The target is a putative thioesterase from Owenweeksia hongkongensis.

Target sequence: MTAKHSISFTVRDSEIDDMGHVNNVVYLKWVQDVAISHWYSVAEPDDLENYKWVVRRHELDYLKAAMPNDIITATTWIESLEGVSSIRMVEIKRGDTILAKAKTTWIMLDAKTGRPARVTQKMQDSFLI

Starting nanobody, numbered sequentially along the chain: QVQLQESGGGLVQAGGSLRLSCAASGTIGSIRFMGWYRQAPGKERELVAGILSTGSPNYADSVKGRFTISRDNAKNTVYLQMNSLKPEDTAVYYCAVFIISPSYGFSLLPYWGQGTQVTVSS

Here is the predicted structure of the unmutated complex.
Amino acid sequence: MTAKHSISFTVRDSEIDDMGHVNNVVYLKWVQDVAISHWYSVAEPDDLENYKWVVRRHELDYLKAAMPNDIITATTWIESLEGVSSIRMVEIKRGDTILAKAKTTWIMLDAKTGRPARVTQKMQDSFLI
Amino acid sequence: QVQLQESGGGLVQAGGSLRLSCAASGTIGSIRFMGWYRQAPGKERELVAGILSTGSPNYADSVKGRFTISRDNAKNTVYLQMNSLKPEDTAVYYCAVFIISPSYGFSLLPYWGQGTQVTVSS
């Protein structure tokens, strides 16, 4: 089982669309935010400097609407981290209620050259256990 | 290109306070994370505190309750209020930002400051 990482925040008024719900694009922002939080919290300082990530694919299931003033918990874990990529899972919740689920494919690049870079054993040890 | 301007370091006696700041300029895209790392002599650089654009903070265990991170999104500036300083807090403190750039398929781009010295005397 992989270690899970969470962030919590309150829905902002600017995130609400004309239908009175959180705009669908905002869920993607939250997916990115919890991924960023996980990376900066766990990655070794040299890895933070030497690598960058690009998204290859997002898969996002919208299950229930987030509402004004909801307290949101975004929880993430890495399902696989090998080769040049990671498969990251995210659950967006209000209390015990799942509002959305995401699966994101990230590609790791060498920050200087921009070419795909292989994940290291140290990264796997940090993120998968 | 992003430039980071750090300030607020210095010499302080144990029990004292300092406030670090870091302003980002030349920013393209959205700054999603701003934070502080530190490196003491003979030690590896470590995360001190970070804050997402949503205002969600995260702290190293060694500084919880003593340090407070905040950000001013209008000024693209992050602050670290350091209270109850200890000699163990002596280090070079580095500002870090992560930016999402739409030009490269939503690349997460790291940027680092030059560092500012904090020295806590007993």

All structures and binding effects described here are computed, not measured.

The first variant changes phenylalanine 33 to methionine in CDR1 and leucine 52 to asparagine in CDR2, and is predicted to impair binding. Originally, Phe33 rests against target Tyr40, and Leu52 against target Ile7 and Asp33. The variant has no reliable pose, so lost nonpolar contact is only a possible explanation. The starting design remains the running best.

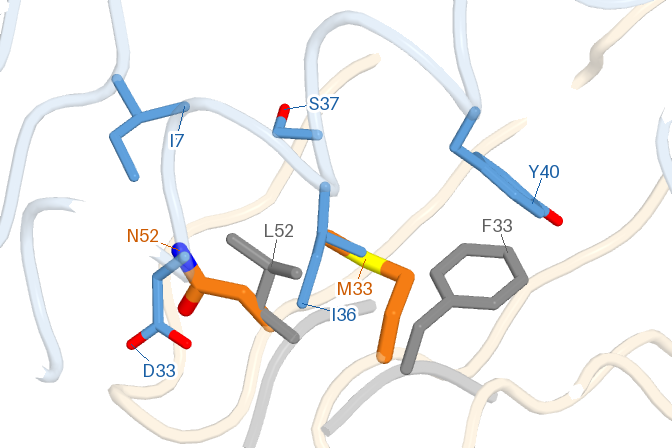
Phenylalanine 33 to methionine and leucine 52 to asparagine near target Ile7, Asp33 and Tyr40, with old side chains gray, new ones orange and target residues blue. These views use one predicted model apiece and draw its polar contacts as dashes; the discussion ignores those that don't recur across predictions.

With isoleucine 51 to tyrosine in CDR2 and phenylalanine 98 to lysine in CDR3, computed binding goes down sharply. Ile51 only grazes target Tyr40, but Phe98 sits against target Trp39, Tyr40 and Leu48. Burying a charge in that hydrophobic patch would probably be costly, although no dependable pose emerges and either edit could be responsible.

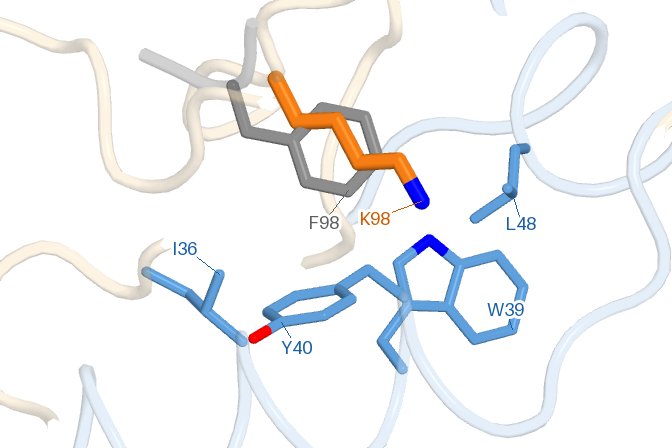
Phenylalanine 98 to lysine, overlaid on the earlier pose beside target Trp39, Tyr40 and Leu48.

Changing arginine 32 to tryptophan and phenylalanine 33 to leucine, both in CDR1, is expected to hurt. Arg32 forms a salt bridge with target Asp33 and hydrogen bonds to the target's Gln32 and Lys29 backbone. Tryptophan cannot supply that charge, and leucine offers target Tyr40 no ring. Both losses may matter, but the variant cannot be placed with confidence.

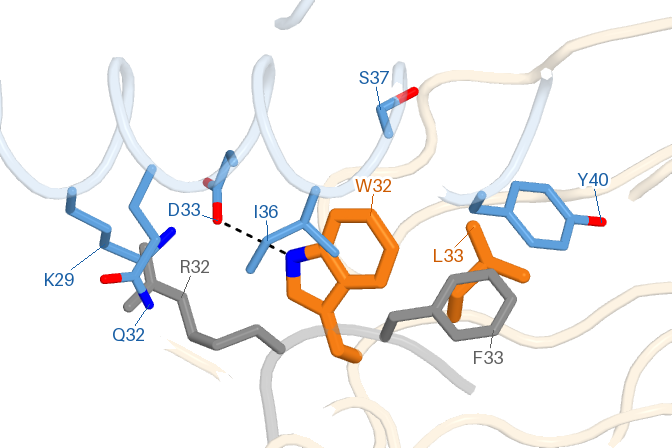
Arginine 32 to tryptophan and phenylalanine 33 to leucine, with target Lys29, Gln32, Asp33 and Tyr40.

Glycine 50 to methionine in CDR2, paired with proline 110 to glutamate in CDR3, is predicted to impair binding greatly. Gly50 lightly touches target Tyr40, while Pro110 skims target Leu48, Glu49 and Tyr51. Methionine might crowd the interface and glutamate might repel target Glu49, though there is no trustworthy pose to confirm either idea.

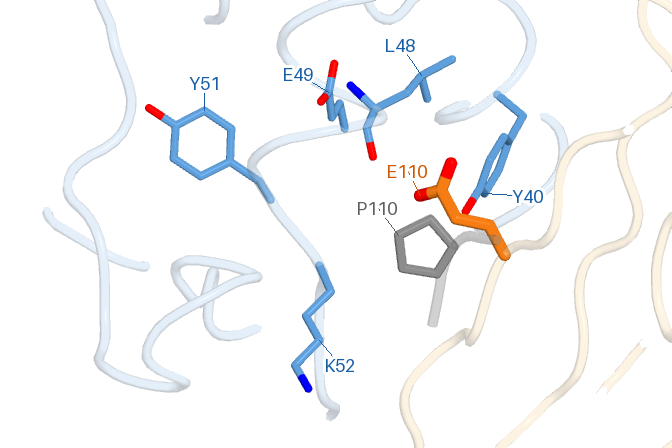
Proline 110 to glutamate beside target Leu48, Glu49 and Tyr51.

Two CDR3 edits, phenylalanine 106 to glycine and serine 107 to leucine, send computed binding up by a large margin. The old residues only brush the target strand around Trp53 and Val54. Now Gly106 makes a backbone-to-backbone hydrogen bond with target Val55, and Leu107 lies against target Val54. Glycine plausibly lets the loop settle along the strand while leucine adds nonpolar contact, but their contributions cannot be separated.

Elsewhere, binder Arg45 gains a salt bridge with target Glu49 and binder Thr54 meets target Phe9. Binder Tyr37 loses its hydrogen bond to target Tyr40, and binder Leu52 leaves target Asp33. This variant becomes the running best.

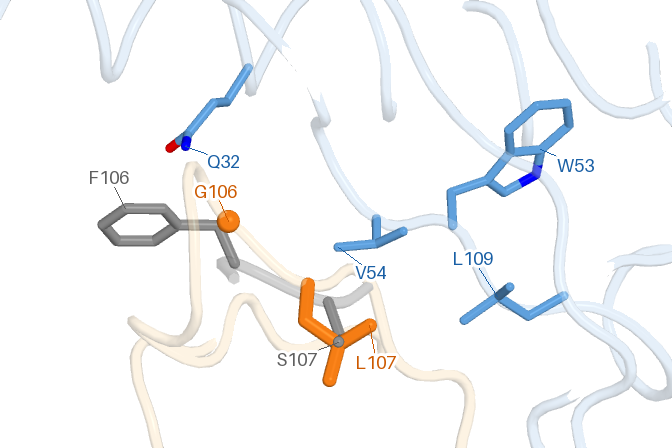
Phenylalanine 106 to glycine and serine 107 to leucine, with target Gln32, Trp53 and Val54.

Proline 57 to alanine in CDR2 leaves computed binding essentially unchanged. Neither residue keeps a steady contact with the target, and the rigid proline ring appears dispensable. The running best stays as it is.

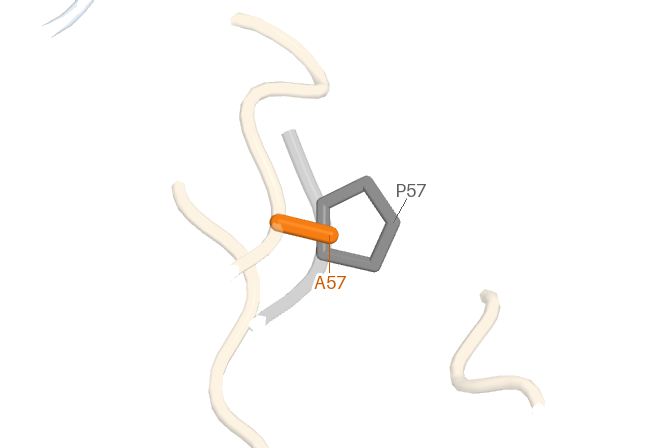
Proline 57 to alanine, with no target residue near enough to draw.

Combining isoleucine 28 to threonine in CDR1 with proline 57 to alanine is expected to help. Since Ala57 alone makes little difference, the gain seems to come from Thr28, by itself or in combination. Neither position holds a steady target contact before or after, and binder Arg32 loses some packing against target Gln32, so the contacts do not explain the result. Both edits are carried forward.

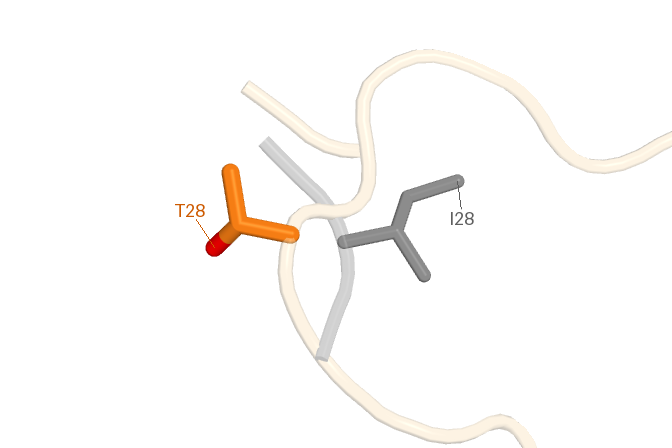
Isoleucine 28 to threonine, with no target residue within drawing range.

Computed binding goes down when CDR2 receives leucine 52 to aspartate and glycine 55 to alanine. In the running best, Leu52 contacts target Ile7, Ser37 and Tyr40, whereas Asp52 scarcely reaches the last of these. Ala55 loses glycine's faint touch on target Arg12. Binder Leu47 also leaves target Tyr40, although binder Ser53 gains a hydrogen bond to target Asp33. Like the earlier asparagine, aspartate may be too polar for position 52, but neither is tested alone. The edits are dropped.

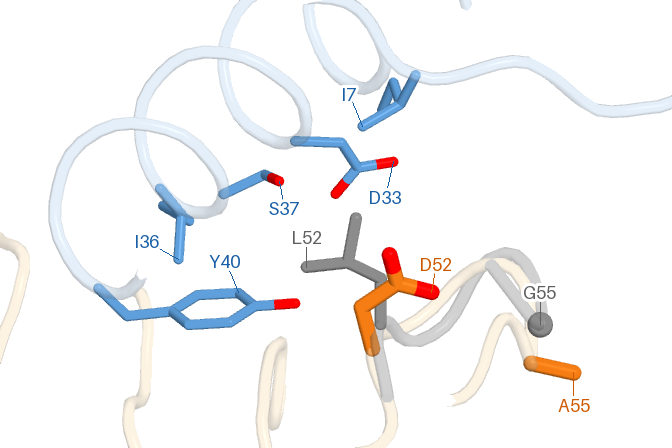
Leucine 52 to aspartate and glycine 55 to alanine, with target Ile7, Asp33, Ser37 and Tyr40.

Phenylalanine 33 to valine in CDR1, together with leucine 109 to tyrosine in CDR3, is predicted to impair binding. Val33 still touches target Tyr40 and adds target Ile36, while Tyr109 meets target Lys52 just as leucine does. The losses lie nearby: binder Phe98 parts from target Ile36, and binder Pro110 from target Lys52. The new shapes may disturb their neighbors' fit, and neither is kept.

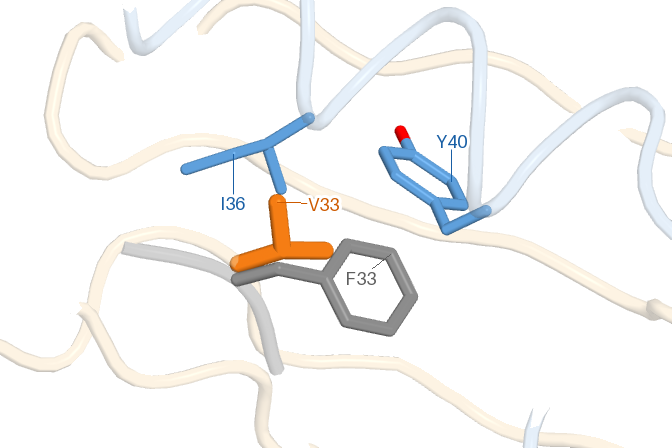
Phenylalanine 33 to valine beside target Ile36 and Tyr40.

For threonine 54 to leucine in CDR2, predicted binding stays about level. Leucine preserves threonine's contacts with target Phe9 and Asp33 and extends to target Trp30. An additional contact evidently need not bring a predicted gain, and the running best retains Thr54.

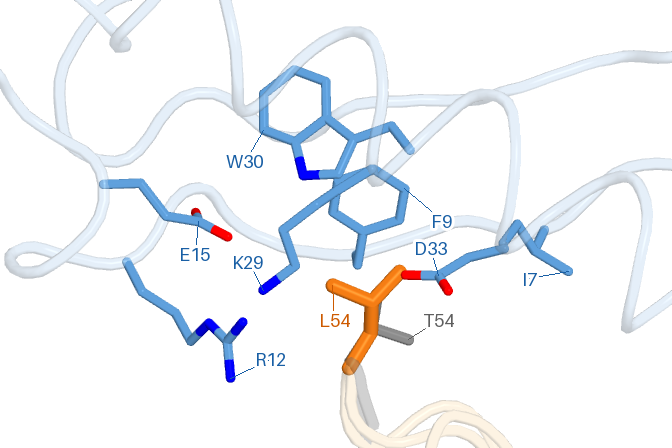
Threonine 54 to leucine among target Phe9, Trp30 and Asp33.

The CDR3 pair isoleucine 100 to valine and glycine 105 to asparagine is expected to hurt. Ile100 presses against target Gln32 and Ile36, but the shorter valine only grazes the latter. Asn105 lacks the hydrogen bond from the Gly105 backbone to target His58. Despite some gains elsewhere, binder Gly106 loses its bond to target Val55, binder Leu108 its packing against target Trp53, and binder Arg45 its salt bridge. This suggests a loop less well seated on the strand, and both edits are set aside.

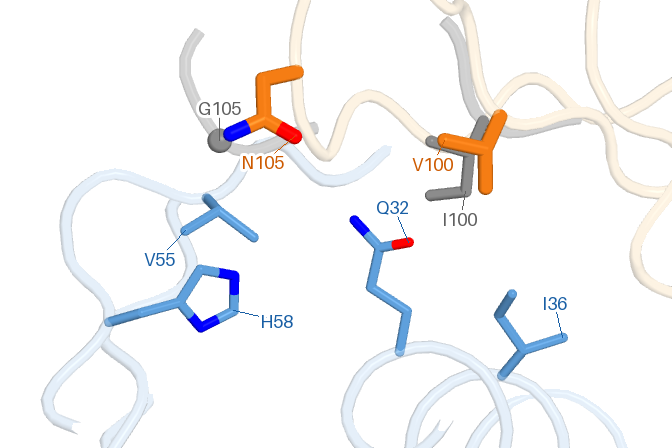
Isoleucine 100 to valine and glycine 105 to asparagine, with target Gln32, Ile36, Val55 and His58.

Serine 53 to glycine in CDR2 and tyrosine 104 to alanine in CDR3 together bring computed binding down. Gly53 keeps the backbone hydrogen bond to target Arg12 but has no hydroxyl to bond with target Lys29. Position 104 trades a glancing contact with target Val55 for one with target Val54, and binder Arg45 loses its salt bridge. The missing polar contacts or looser loops could account for the decline. Neither edit is retained.

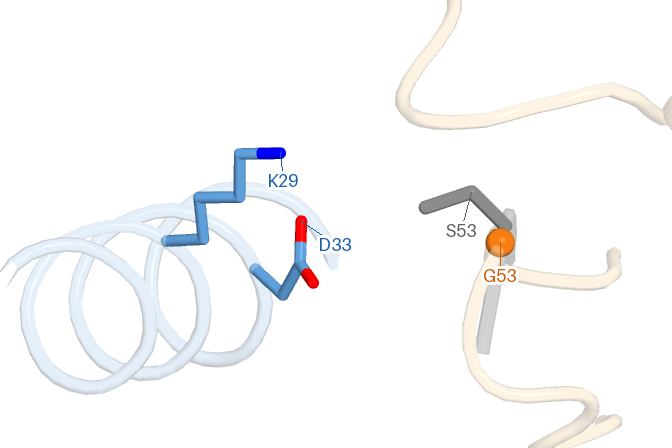
Serine 53 to glycine near target Lys29 and Asp33.

Proline 110 to phenylalanine in CDR3 is predicted to improve binding greatly. Proline leans on target Lys52, whereas the new ring lies against target Leu48. Binder Phe98 gains contact with target Trp39, and binder Arg32 and Ser53 add packing and a hydrogen bond, respectively, at target Asp33. Binder Arg45 gives up target Pro45 and its salt bridge with target Glu49. Better coverage of the hydrophobic patch probably outweighs those losses, a reading that also fits the earlier glutamate variant. Phe110 joins the running best.

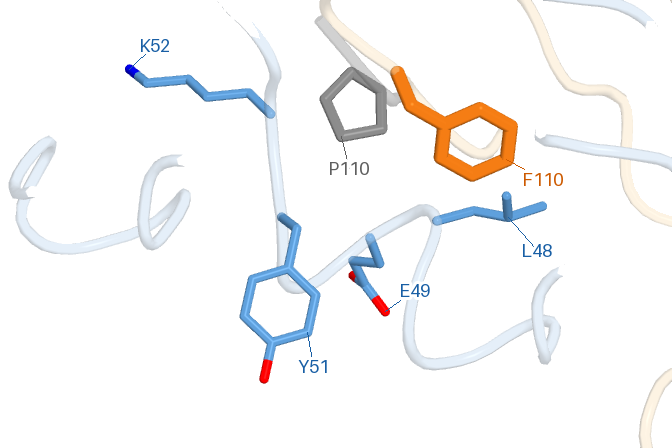
Proline 110 to phenylalanine beside target Leu48, Glu49 and Lys52.

With phenylalanine 33 to lysine in CDR1 and glycine 105 to asparagine in CDR3, computed binding goes down steeply. In the running best, Phe33 contacts target Tyr40 and Gly105 bonds backbone to backbone with target Val55. The variant's pose is uncertain, but lysine may suit the aromatic contact poorly, and asparagine may restrict a backbone shape that glycine allows. Both edits are discarded.

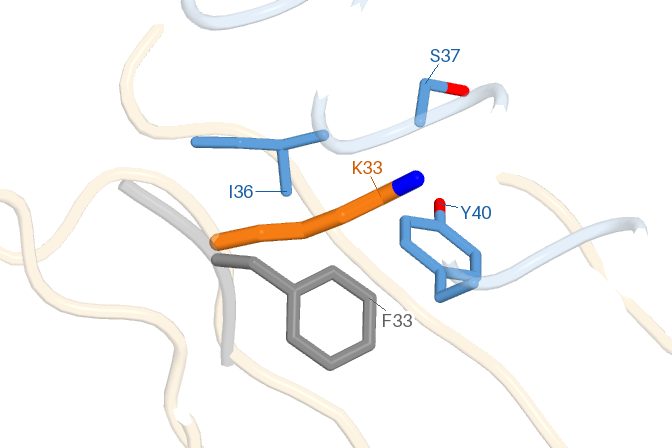
Phenylalanine 33 to lysine, overlaid on the earlier pose near target Ile36, Ser37 and Tyr40.

Tyrosine 104 to phenylalanine in CDR3 is expected to make little difference. Both rings rest against target Val54, which suggests that the hydroxyl contributes little. Tyr104 stays.

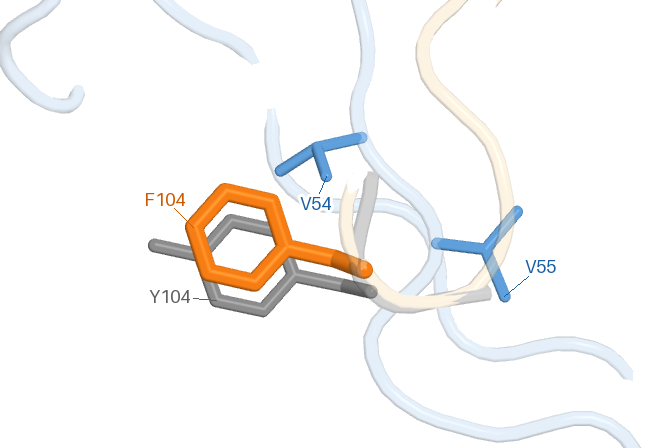
Tyrosine 104 to phenylalanine beside target Val54 and Val55.

The best design overall carries isoleucine 28 to threonine, proline 57 to alanine, phenylalanine 106 to glycine, serine 107 to leucine and proline 110 to phenylalanine. Its computed binding is far above that of the start, and its interface is predicted with confidence.

Final sequence: QVQLQESGGGLVQAGGSLRLSCAASGTTGSIRFMGWYRQAPGKERELVAGILSTGSANYADSVKGRFTISRDNAKNTVYLQMNSLKPEDTAVYYCAVFIISPSYGGLLLFYWGQGTQVTVSS

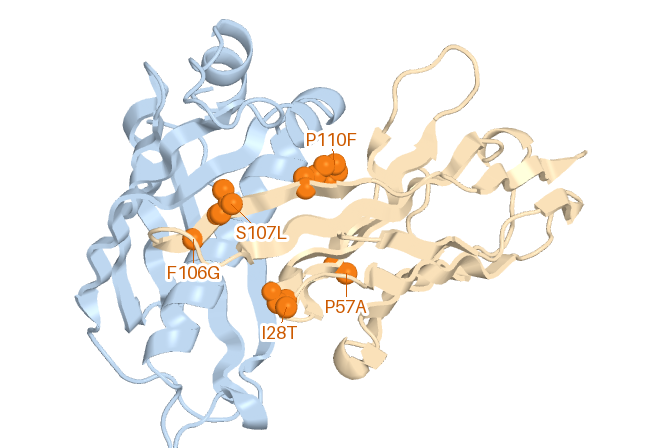
The whole final complex, with the target pale blue, the binder pale orange and side chains that differ from the start as orange spheres.

Against this target, the predictions favor a CDR3 that follows the target strand from Lys52 to Val55. Glycines at binder positions 105 and 106 bond to the backbone of target Val55, while leucines at 107 to 109 cover the strand and Leu108 adds a backbone bond to target Trp53. On the helical patch formed by target Ile36, Trp39, Tyr40 and Leu48, they favor large hydrophobic binder residues: Phe33, Phe98, Ile100 and Phe110, the last supported by a single edit. Around target Asp33, the favored design keeps binder Arg32 for its charge, Ser53 for its hydroxyl and Leu52 for nonpolar contact nearby. Binder position 54 tolerates threonine or leucine, and 104 tyrosine or phenylalanine, while Thr28 with Ala57 is favored for no evident structural reason.

The predictions disfavor variants that put charges at binder positions 33, 98 or 110, make 52 polar, replace Arg32 or Phe33, trim side chains at 53, 100 or 104, or enlarge Gly50 or Gly105. Each of these cautions rests on paired edits, so it is firmer for the combination than for any one residue.